# Side-chain swaps in a nanobody against a bacterial toxin

Target, a bacterial toxin: MKAFCWDAEKNKQLKAERGVQFEQVVLAIQQGQLLDILQHHNPEKYPHQRIFIVKFNNYIYCVPFIEDDQTIFLKTIIPNRKMTKRYRGS

Starting nanobody, numbered sequentially along the chain: QLQLVESGGGLVQAGGSLRLSCTASGSVSRMGWFRQGPGKEREFVAVIFWRSGIAFYVDSVKGRFTISRDNAKNTLYLQMNSLKSEDTAVYYCAANRRPDYVDYRYWGKGTRVTVSS

Here is the predicted structure of the unmutated complex.
Amino acid sequence: MKAFCWDAEKNKQLKAERGVQFEQVVLAIQQGQLLDILQHHNPEKYPHQRIFIVKFNNYIYCVPFIEDDQTIFLKTIIPNRKMTKRYRGS
Amino acid sequence: QLQLVESGGGLVQAGGSLRLSCTASGSVSRMGWFRQGPGKEREFVAVIFWRSGIAFYVDSVKGRFTISRDNAKNTLYLQMNSLKSEDTAVYYCAANRRPDYVDYRYWGKGTRVTVSS
């Protein structure tokens, strides 16, 4: 299985600005809270970029990532209010 | 509703292999395996996303377990190799029909796997 990685400065910014960090994304995946994997909305510009849809902190996050042979590089963590309302379960 | 029927559990020596199967009665968006060991809470093992075939695993089974699906038979598989005593559990097939459902809505009855030392 490929290793997860990310930019440490981006992780620091996400923690400071949004109260989230990439470690939470990895943990959510390990706990079975990966809900979907979407194609990027502009695949012509970003052909190798996809989006994890994950749940943690009782909220839904979109996590764009790039995949190569060895790694999954997590780019950012975007909370989505519309999806959170839609993905509440039941 | 969606029915999930597991098979393939049994008794196996440590280091051995088993293959679990789960047949779904209708369309799914994702299917996965969970397990519950003696005195433990149910834990995630692996998931496959049905259309893409992309899979994810809990760290403890990486390199030993392979999840796969057969679209034509609507069947989920779990190939378990290099089995260890800590893999002893009841294994449950789980599915959602739509990606926007957070909790797994559909569960099989489970199939027992016992790994002897």

All structures and binding outcomes here are computed predictions, and none comes from an experiment.

## Round 1: D100L and Y101Q

Problem: Binder D100 forms a salt bridge with target R86 and rests on target Y87, which binder Y101 only grazes. Would the D100L, Y101Q variant be a stronger or a weaker candidate for binding?

Solution: Stronger, the prediction suggests, and it replaces the start as the reference, the design on which further swaps are made. L100 lies against target D36 and I53, while Q101 brushes target L35. Nonpolar packing may be worth more here than the salt bridge, though either swap could supply the gain.

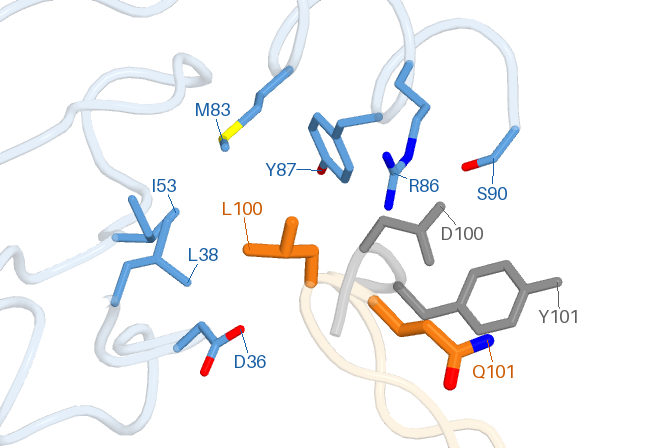
D100L and Y101Q, with old side chains gray, new ones orange, and target residues including D36, I53, R86 and Y87 blue. Each close-up shows one of several predicted models, with close polar atoms joined by dashes; the discussion ignores those that don't recur across predictions.

## Round 2: F56T and V102I

Problem: Binder F56 sits against target I29, L34, I37 and F52, and binder V102 against target L35, K55 and Y87. Is F56T with V102I favourable or unfavourable for binding?

Solution: Very unfavourable, by prediction, so the reference stays. No reliable bound arrangement emerges. Small, polar threonine probably covers the hydrophobic patch poorly, although V102I may contribute.

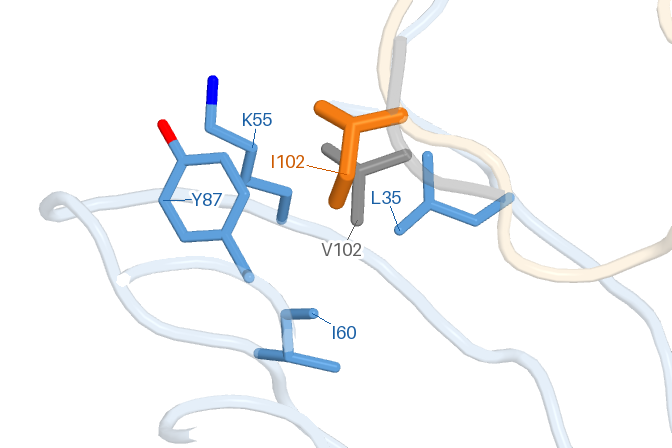
V102I beside target L35, K55, I60 and Y87.

## Round 3: L100N and Q101V

Problem: Binder L100 contacts target D36 and I53, and binder Q101 just reaches target L35. Is binding preserved in the L100N, Q101V variant?

Solution: No, predicted binding is greatly reduced, and neither swap is kept. The nanobody cannot be placed with confidence. Asparagine is close to leucine in size but polar, so lost hydrophobic contact is a plausible cause, though its effect cannot be separated from that of Q101V.

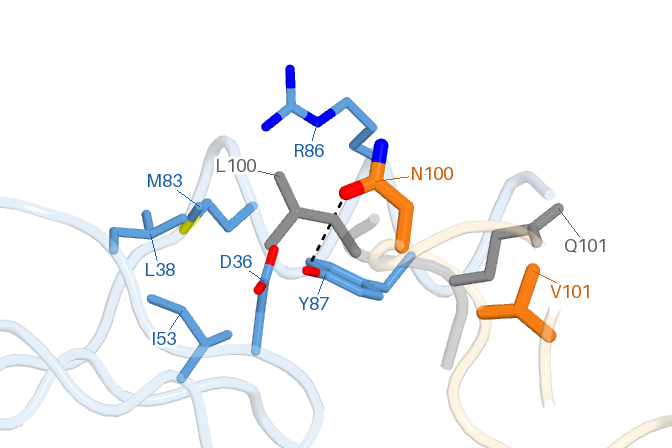
L100N and Q101V near target D36, I53, R86 and Y87.

## Round 4: F56L and D103M

Problem: Consider F56L with D103M. Binder F56 covers target I29, L34, I37 and F52, while binder D103 has no steady partner. Does the pair raise, lower or preserve binding?

Solution: It lowers predicted binding sharply, and the reference stands. With the bound position uncertain, one tentative reading is that the patch needs a broad aromatic ring as well as hydrophobicity. D103M may also cost something.

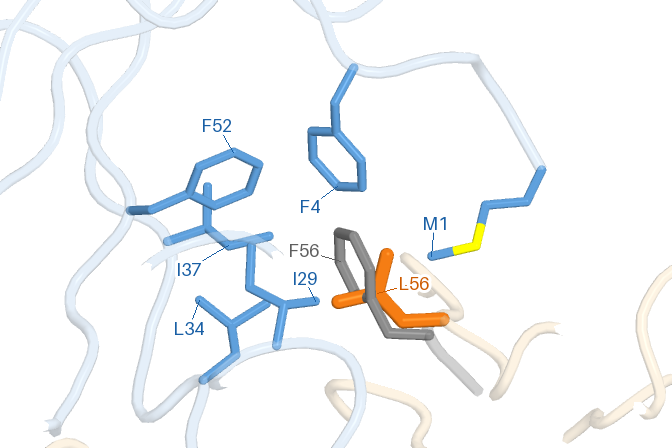
F56L among target M1, F4, I29, L34, I37 and F52.

## Round 5: L100F and D103Y

Problem: Binder L100 leans on target D36 and I53, and binder D103 makes no lasting contact. Do L100F and D103Y weaken the interaction?

Solution: Yes, the modelled interaction weakens, and both are set aside. There is no dependable complex to inspect. Either new ring could be too bulky for its surroundings.

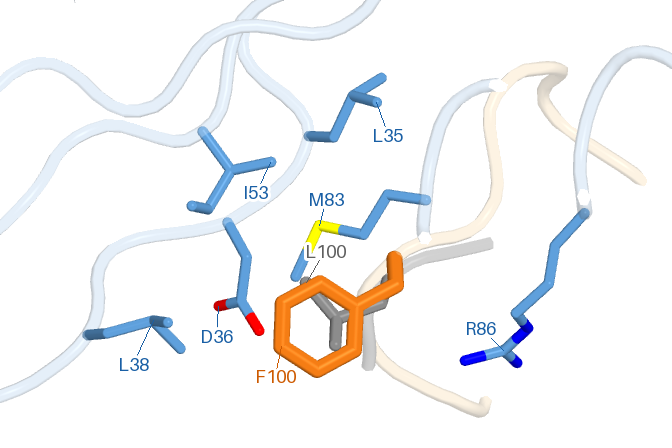
L100F near target L35, D36, L38, I53, M83 and R86.

## Round 6: V102W

Problem: Binder V102 touches target L35, K55 and Y87. Would the V102W variant be a stronger or a weaker candidate for binding?

Solution: Much stronger, as computed, and it becomes the reference. W102 fits against target K55, N58, Y59 and I60 and the chain's end, Y87 through S90, with hydrogen bonds involving backbone to K55 and S90. Binder L100 now reaches target Y87, and binder D103 gains a salt bridge to target K55 and a backbone hydrogen bond with target S90. The large indole ring appears to bridge a target strand and the tail, perhaps steadying the tail for backbone pairing.

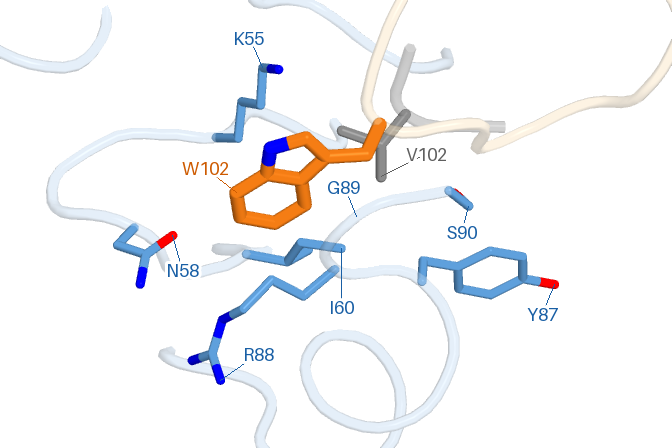
V102W among target K55, N58, I60 and Y87 through S90.

## Round 7: F49I and L100N

Problem: Binder F49 lies along target L34, L35, D36 and I37, and binder L100 meets target D36, I53 and Y87. Is F49I with L100N favourable or unfavourable?

Solution: Strongly unfavourable in the prediction, so the reference is unchanged. No trustworthy binding position remains. Losing a flat ring and adding a polar amide may disturb adjoining contacts around target D36, but the share of each is unknown.

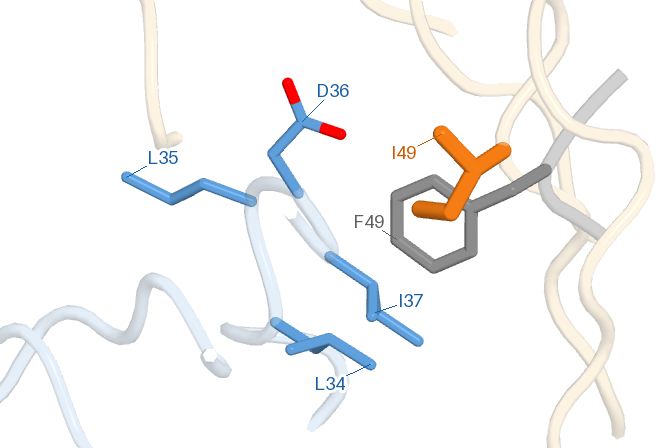
F49I beside target L34, L35, D36 and I37.

## Round 8: I54P and Y104R

Problem: Binder I54 rests on target I37, and binder Y104 skims target G32. Is binding preserved in the I54P, Y104R variant?

Solution: No, it is predicted to fall steeply, and the swaps are dropped. P54 still meets target I37, and R104 finds no steady partner. The nanobody shifts: its R30 and S52 gain hydrogen bonds to target L34 and R50 respectively, and its F56 reaches target I72, but its L100 leaves target D36, I53 and Y87. That lost packing may explain the decline, whichever swap causes the movement.

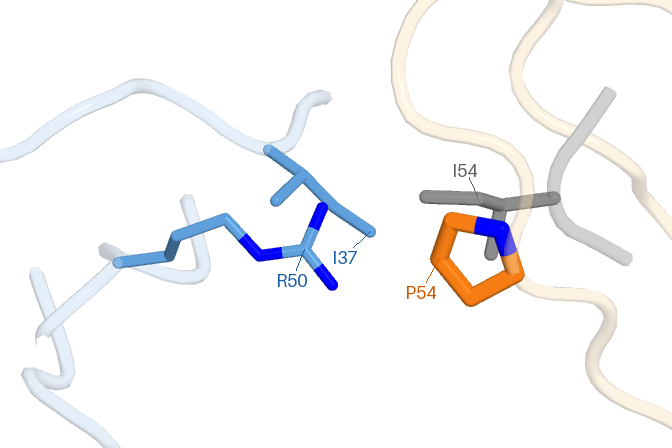
I54P near target I37 and R50.

## Round 9: F49R

Problem: Consider F49R, which replaces the binder ring lying along target L34 through I37. Does it raise, lower or preserve binding?

Solution: It lowers computed binding greatly, so F49 stays. The variant has no well-defined place on the target. Although target D36 offers an opposite charge, flexible arginine seems a poor substitute for a ring on this mostly nonpolar stretch.

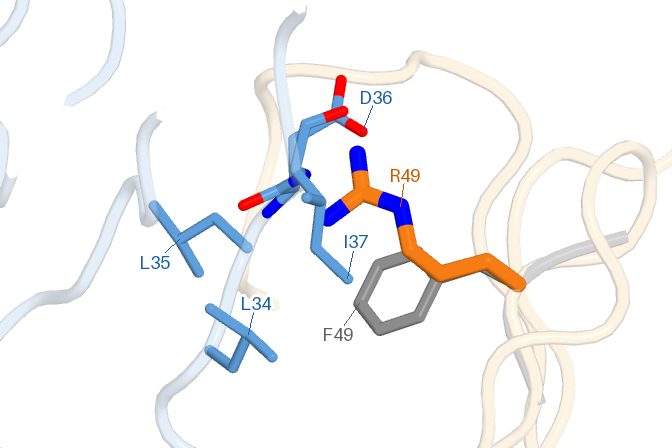
F49R, laid onto the reference's pose, beside target L34, L35, D36 and I37.

## Round 10: Y104L

Problem: Binder Y104 makes only glancing contact with target G32. Does Y104L weaken the interaction?

Solution: Yes, the predicted interaction weakens severely, and Y104 is retained. No convincing complex forms, which so slight a contact does not explain. The tyrosine might support the shape of its own loop, an idea also compatible with round 8.

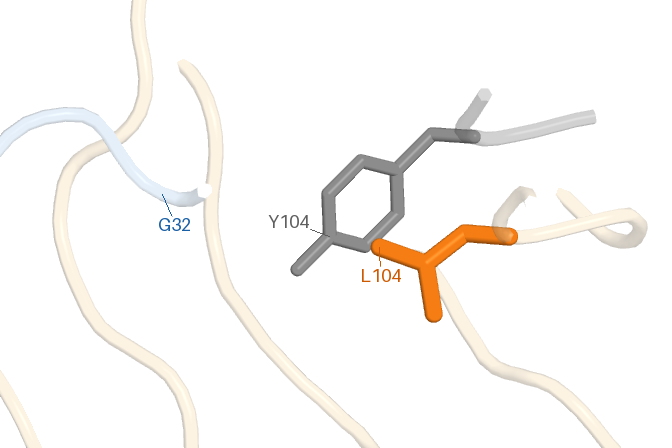
Y104L near target G32.

## Round 11: Q101D and W102V

Problem: Binder Q101 grazes target L35, Y87 and S90, while binder W102 engages target K55, N58 through I60 and Y87 through S90. Would the Q101D, W102V variant be a stronger or a weaker candidate?

Solution: Far weaker, by prediction, and the reference holds. D101 brushes target L35, and V102 reaches only target L35, K55, I60 and Y87. Binder L100 loses target Y87, and binder D103 loses its bonds to target K55 and S90. This largely reverses round 6, pointing to the missing tryptophan, though Q101D may add to the loss.

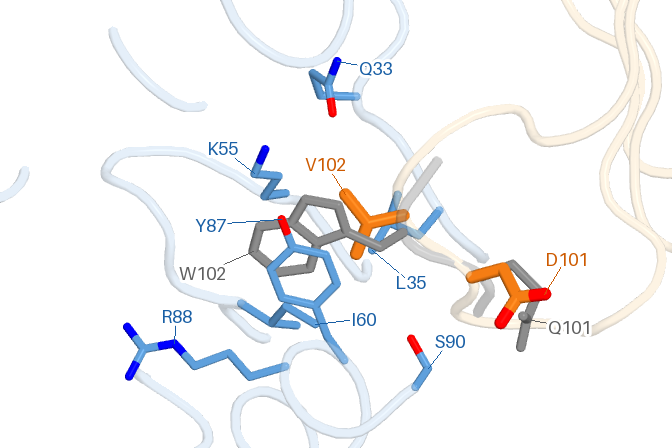
W102V and Q101D near target L35, K55, I60, Y87 and S90.

## Round 12: Q101D and W102A

Problem: Binder Q101 lightly touches target L35, Y87 and S90, and binder W102 spans from target K55 to the tail. Is Q101D with W102A favourable or unfavourable?

Solution: Highly unfavourable, as modelled, so neither is adopted. A102 touches just target L35 and Y87, and D101 skims L35. Binder L100 loses target D36 and Y87, and binder D103 no longer pairs with target S90. New hydrogen bonds from binder Y57 and D59 to target Q30 apparently cannot compensate. Alanine is probably too short to hold the tail, though Q101D again clouds the comparison.

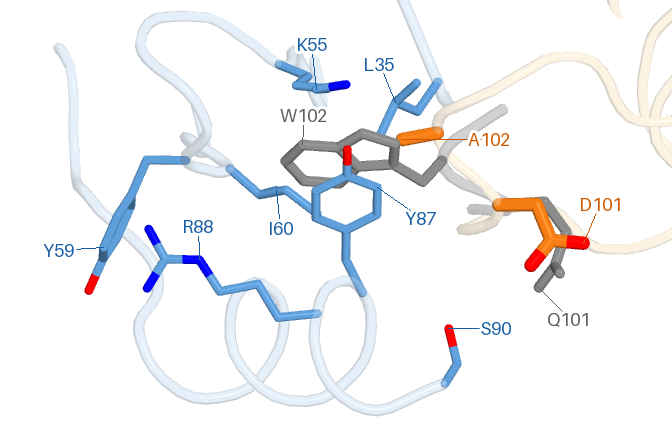
W102A and Q101D near target L35, K55, Y59, Y87 and S90.

## Round 13: P99G and D103H

Problem: Binder P99 scarcely meets target D36 and Y87. Binder D103 has a salt bridge to target K55 and a backbone hydrogen bond with target S90. Is binding preserved in the P99G, D103H variant?

Solution: Preserved and improved, the prediction says, making this the new reference. H103 gives up the salt bridge, keeps the backbone bond and settles against target G89 and S90. G99 grazes target D36, and binder F56 loses target I37. The gain could come from histidine's packing, glycine's flexibility or both.

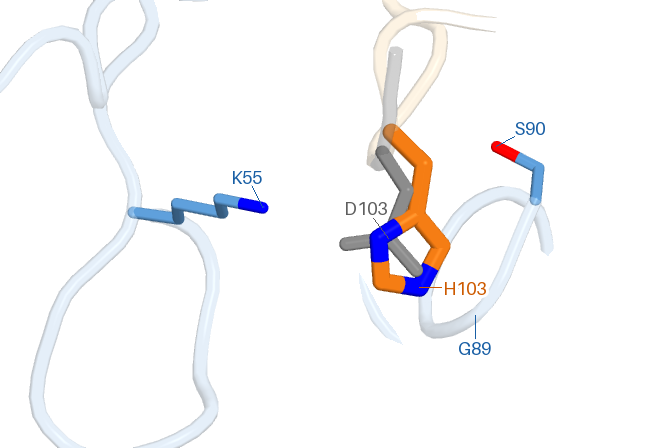
D103H beside target K55, G89 and S90.

## Round 14: L100P

Problem: Consider L100P, where the binder's leucine contacts target D36, I53 and Y87. Does it raise, lower or preserve binding?

Solution: It essentially preserves predicted binding, and the reference keeps L100. P100 retains target I53 and Y87 and trades D36 for L35. A compact nonpolar residue seems sufficient here, and the loop appears to tolerate proline's constrained backbone.

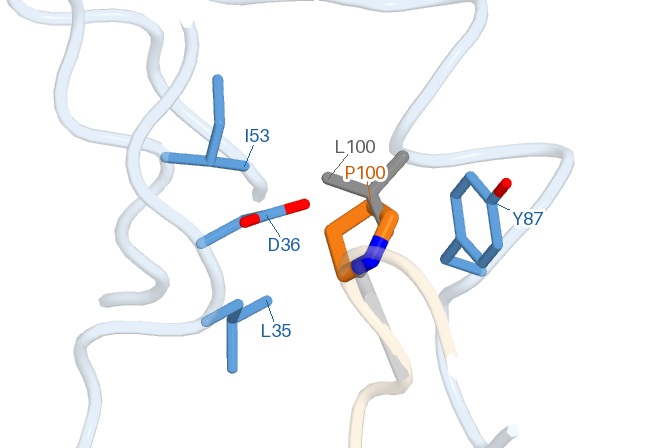
L100P beside target L35, D36, I53 and Y87.

## Round 15: F56V and L100I

Problem: Binder F56 nestles among target M1, F4, I29, L34, F52 and I72, and binder L100 touches target D36, I53 and Y87. Do F56V and L100I weaken the interaction?

Solution: Yes, the computed interaction weakens, and the reference remains. V56 reaches only target I29, whereas I100 keeps leucine's partners and adds target L35 and M83. The hydrogen bond from binder R30 moves from the backbone of target L35 to that of L34. The uncovered hydrophobic patch is the likelier cause, though neither swap is tested alone.

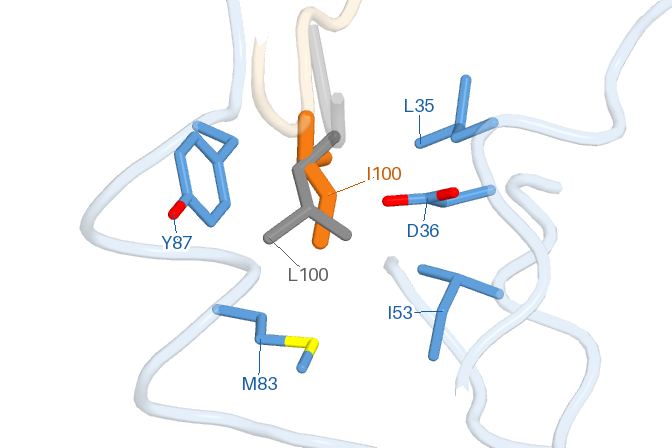
L100I among target L35, D36, I53, M83 and Y87.

## Round 16: F49A

Problem: Binder F49 covers target L34 through I37. Would the F49A variant be a stronger or a weaker candidate for binding?

Solution: Much weaker is the prediction, so F49 is kept. The bound arrangement becomes uncertain. Alanine adds neither charge nor bulk, which suggests that losing the ring is itself costly, in line with rounds 7 and 9.

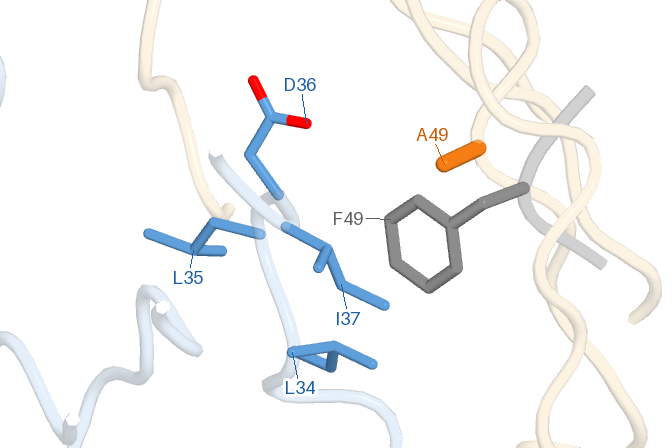
F49A beside target L34, L35, D36 and I37.

## Round 17: F56Y and G99F

Problem: Binder F56 contacts target M1, F4, I29, L34, F52 and I72, while binder G99 hardly reaches target D36. Is F56Y with G99F favourable or unfavourable?

Solution: Unfavourable for predicted binding, and neither is carried forward. Y56 meets only target L34, I37 and F52, and F99 lies on target D36 and L38. Binder Y57 and D59 gain hydrogen bonds to target Q30, but binder L100 and H103 lose packing against target D36 and S90 respectively. The hydroxyl may suit the nonpolar patch poorly, or F99 may displace its loop.

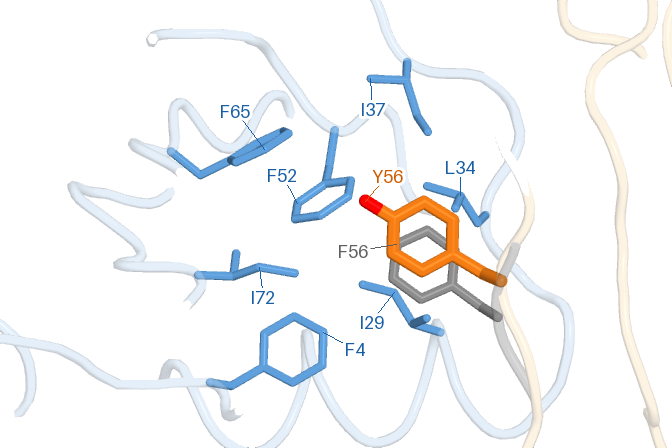
F56Y among target F4, I29, L34, I37, F52 and I72.

## The design with P99G, D100L, Y101Q, V102W and D103H

The best design overall is the reference from round 13, which is predicted to bind far better than the start.

Its sequence: QLQLVESGGGLVQAGGSLRLSCTASGSVSRMGWFRQGPGKEREFVAVIFWRSGIAFYVDSVKGRFTISRDNAKNTLYLQMNSLKSEDTAVYYCAANRRGLQWHYRYWGKGTRVTVSS

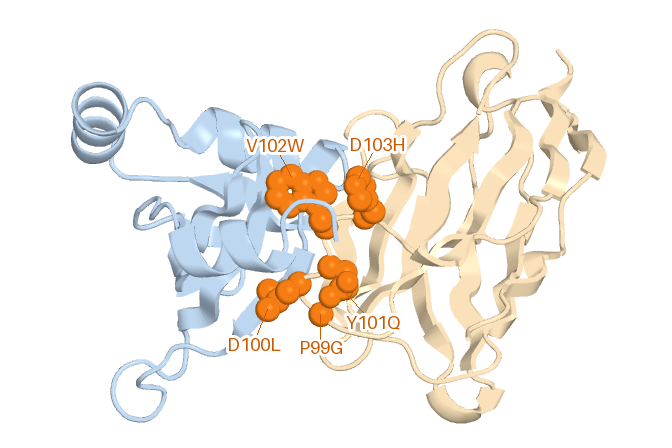
The whole final complex, with the target pale blue, the binder pale orange and side chains that differ from the start as orange spheres.

## What this target wants from a binder

The predictions favor an interface carried by aromatic side chains. Tryptophan at binder position 102 gives the clearest gain, reaching from target K55 and I60 to the tail. Phenylalanine at binder position 49 covers target L34 through I37. Phenylalanine at binder position 56 fills the hydrophobic patch around target I29, L34 and F52, although that evidence comes entirely from paired swaps.

Around these anchors, the predictions favor a modest nonpolar residue, leucine or proline, at binder position 100 against target I53 and Y87. They also favor binder G99 and H103 together, with the backbone of H103 paired to target S90. Binder Y104 is worth keeping despite its slight contact. Binder R30 on target L35 and binder F44 on target Q30 through G32 also line the interface, but are never varied.

The changes to avoid, by these predictions, are a small or charged residue at binder position 49, a small one at 102, and probably a smaller or more polar one at 56 or a polar one at 100. Extra polar bonds are a poor guide here: several variants gain hydrogen bonds yet fare worse, while two improvements give up a salt bridge.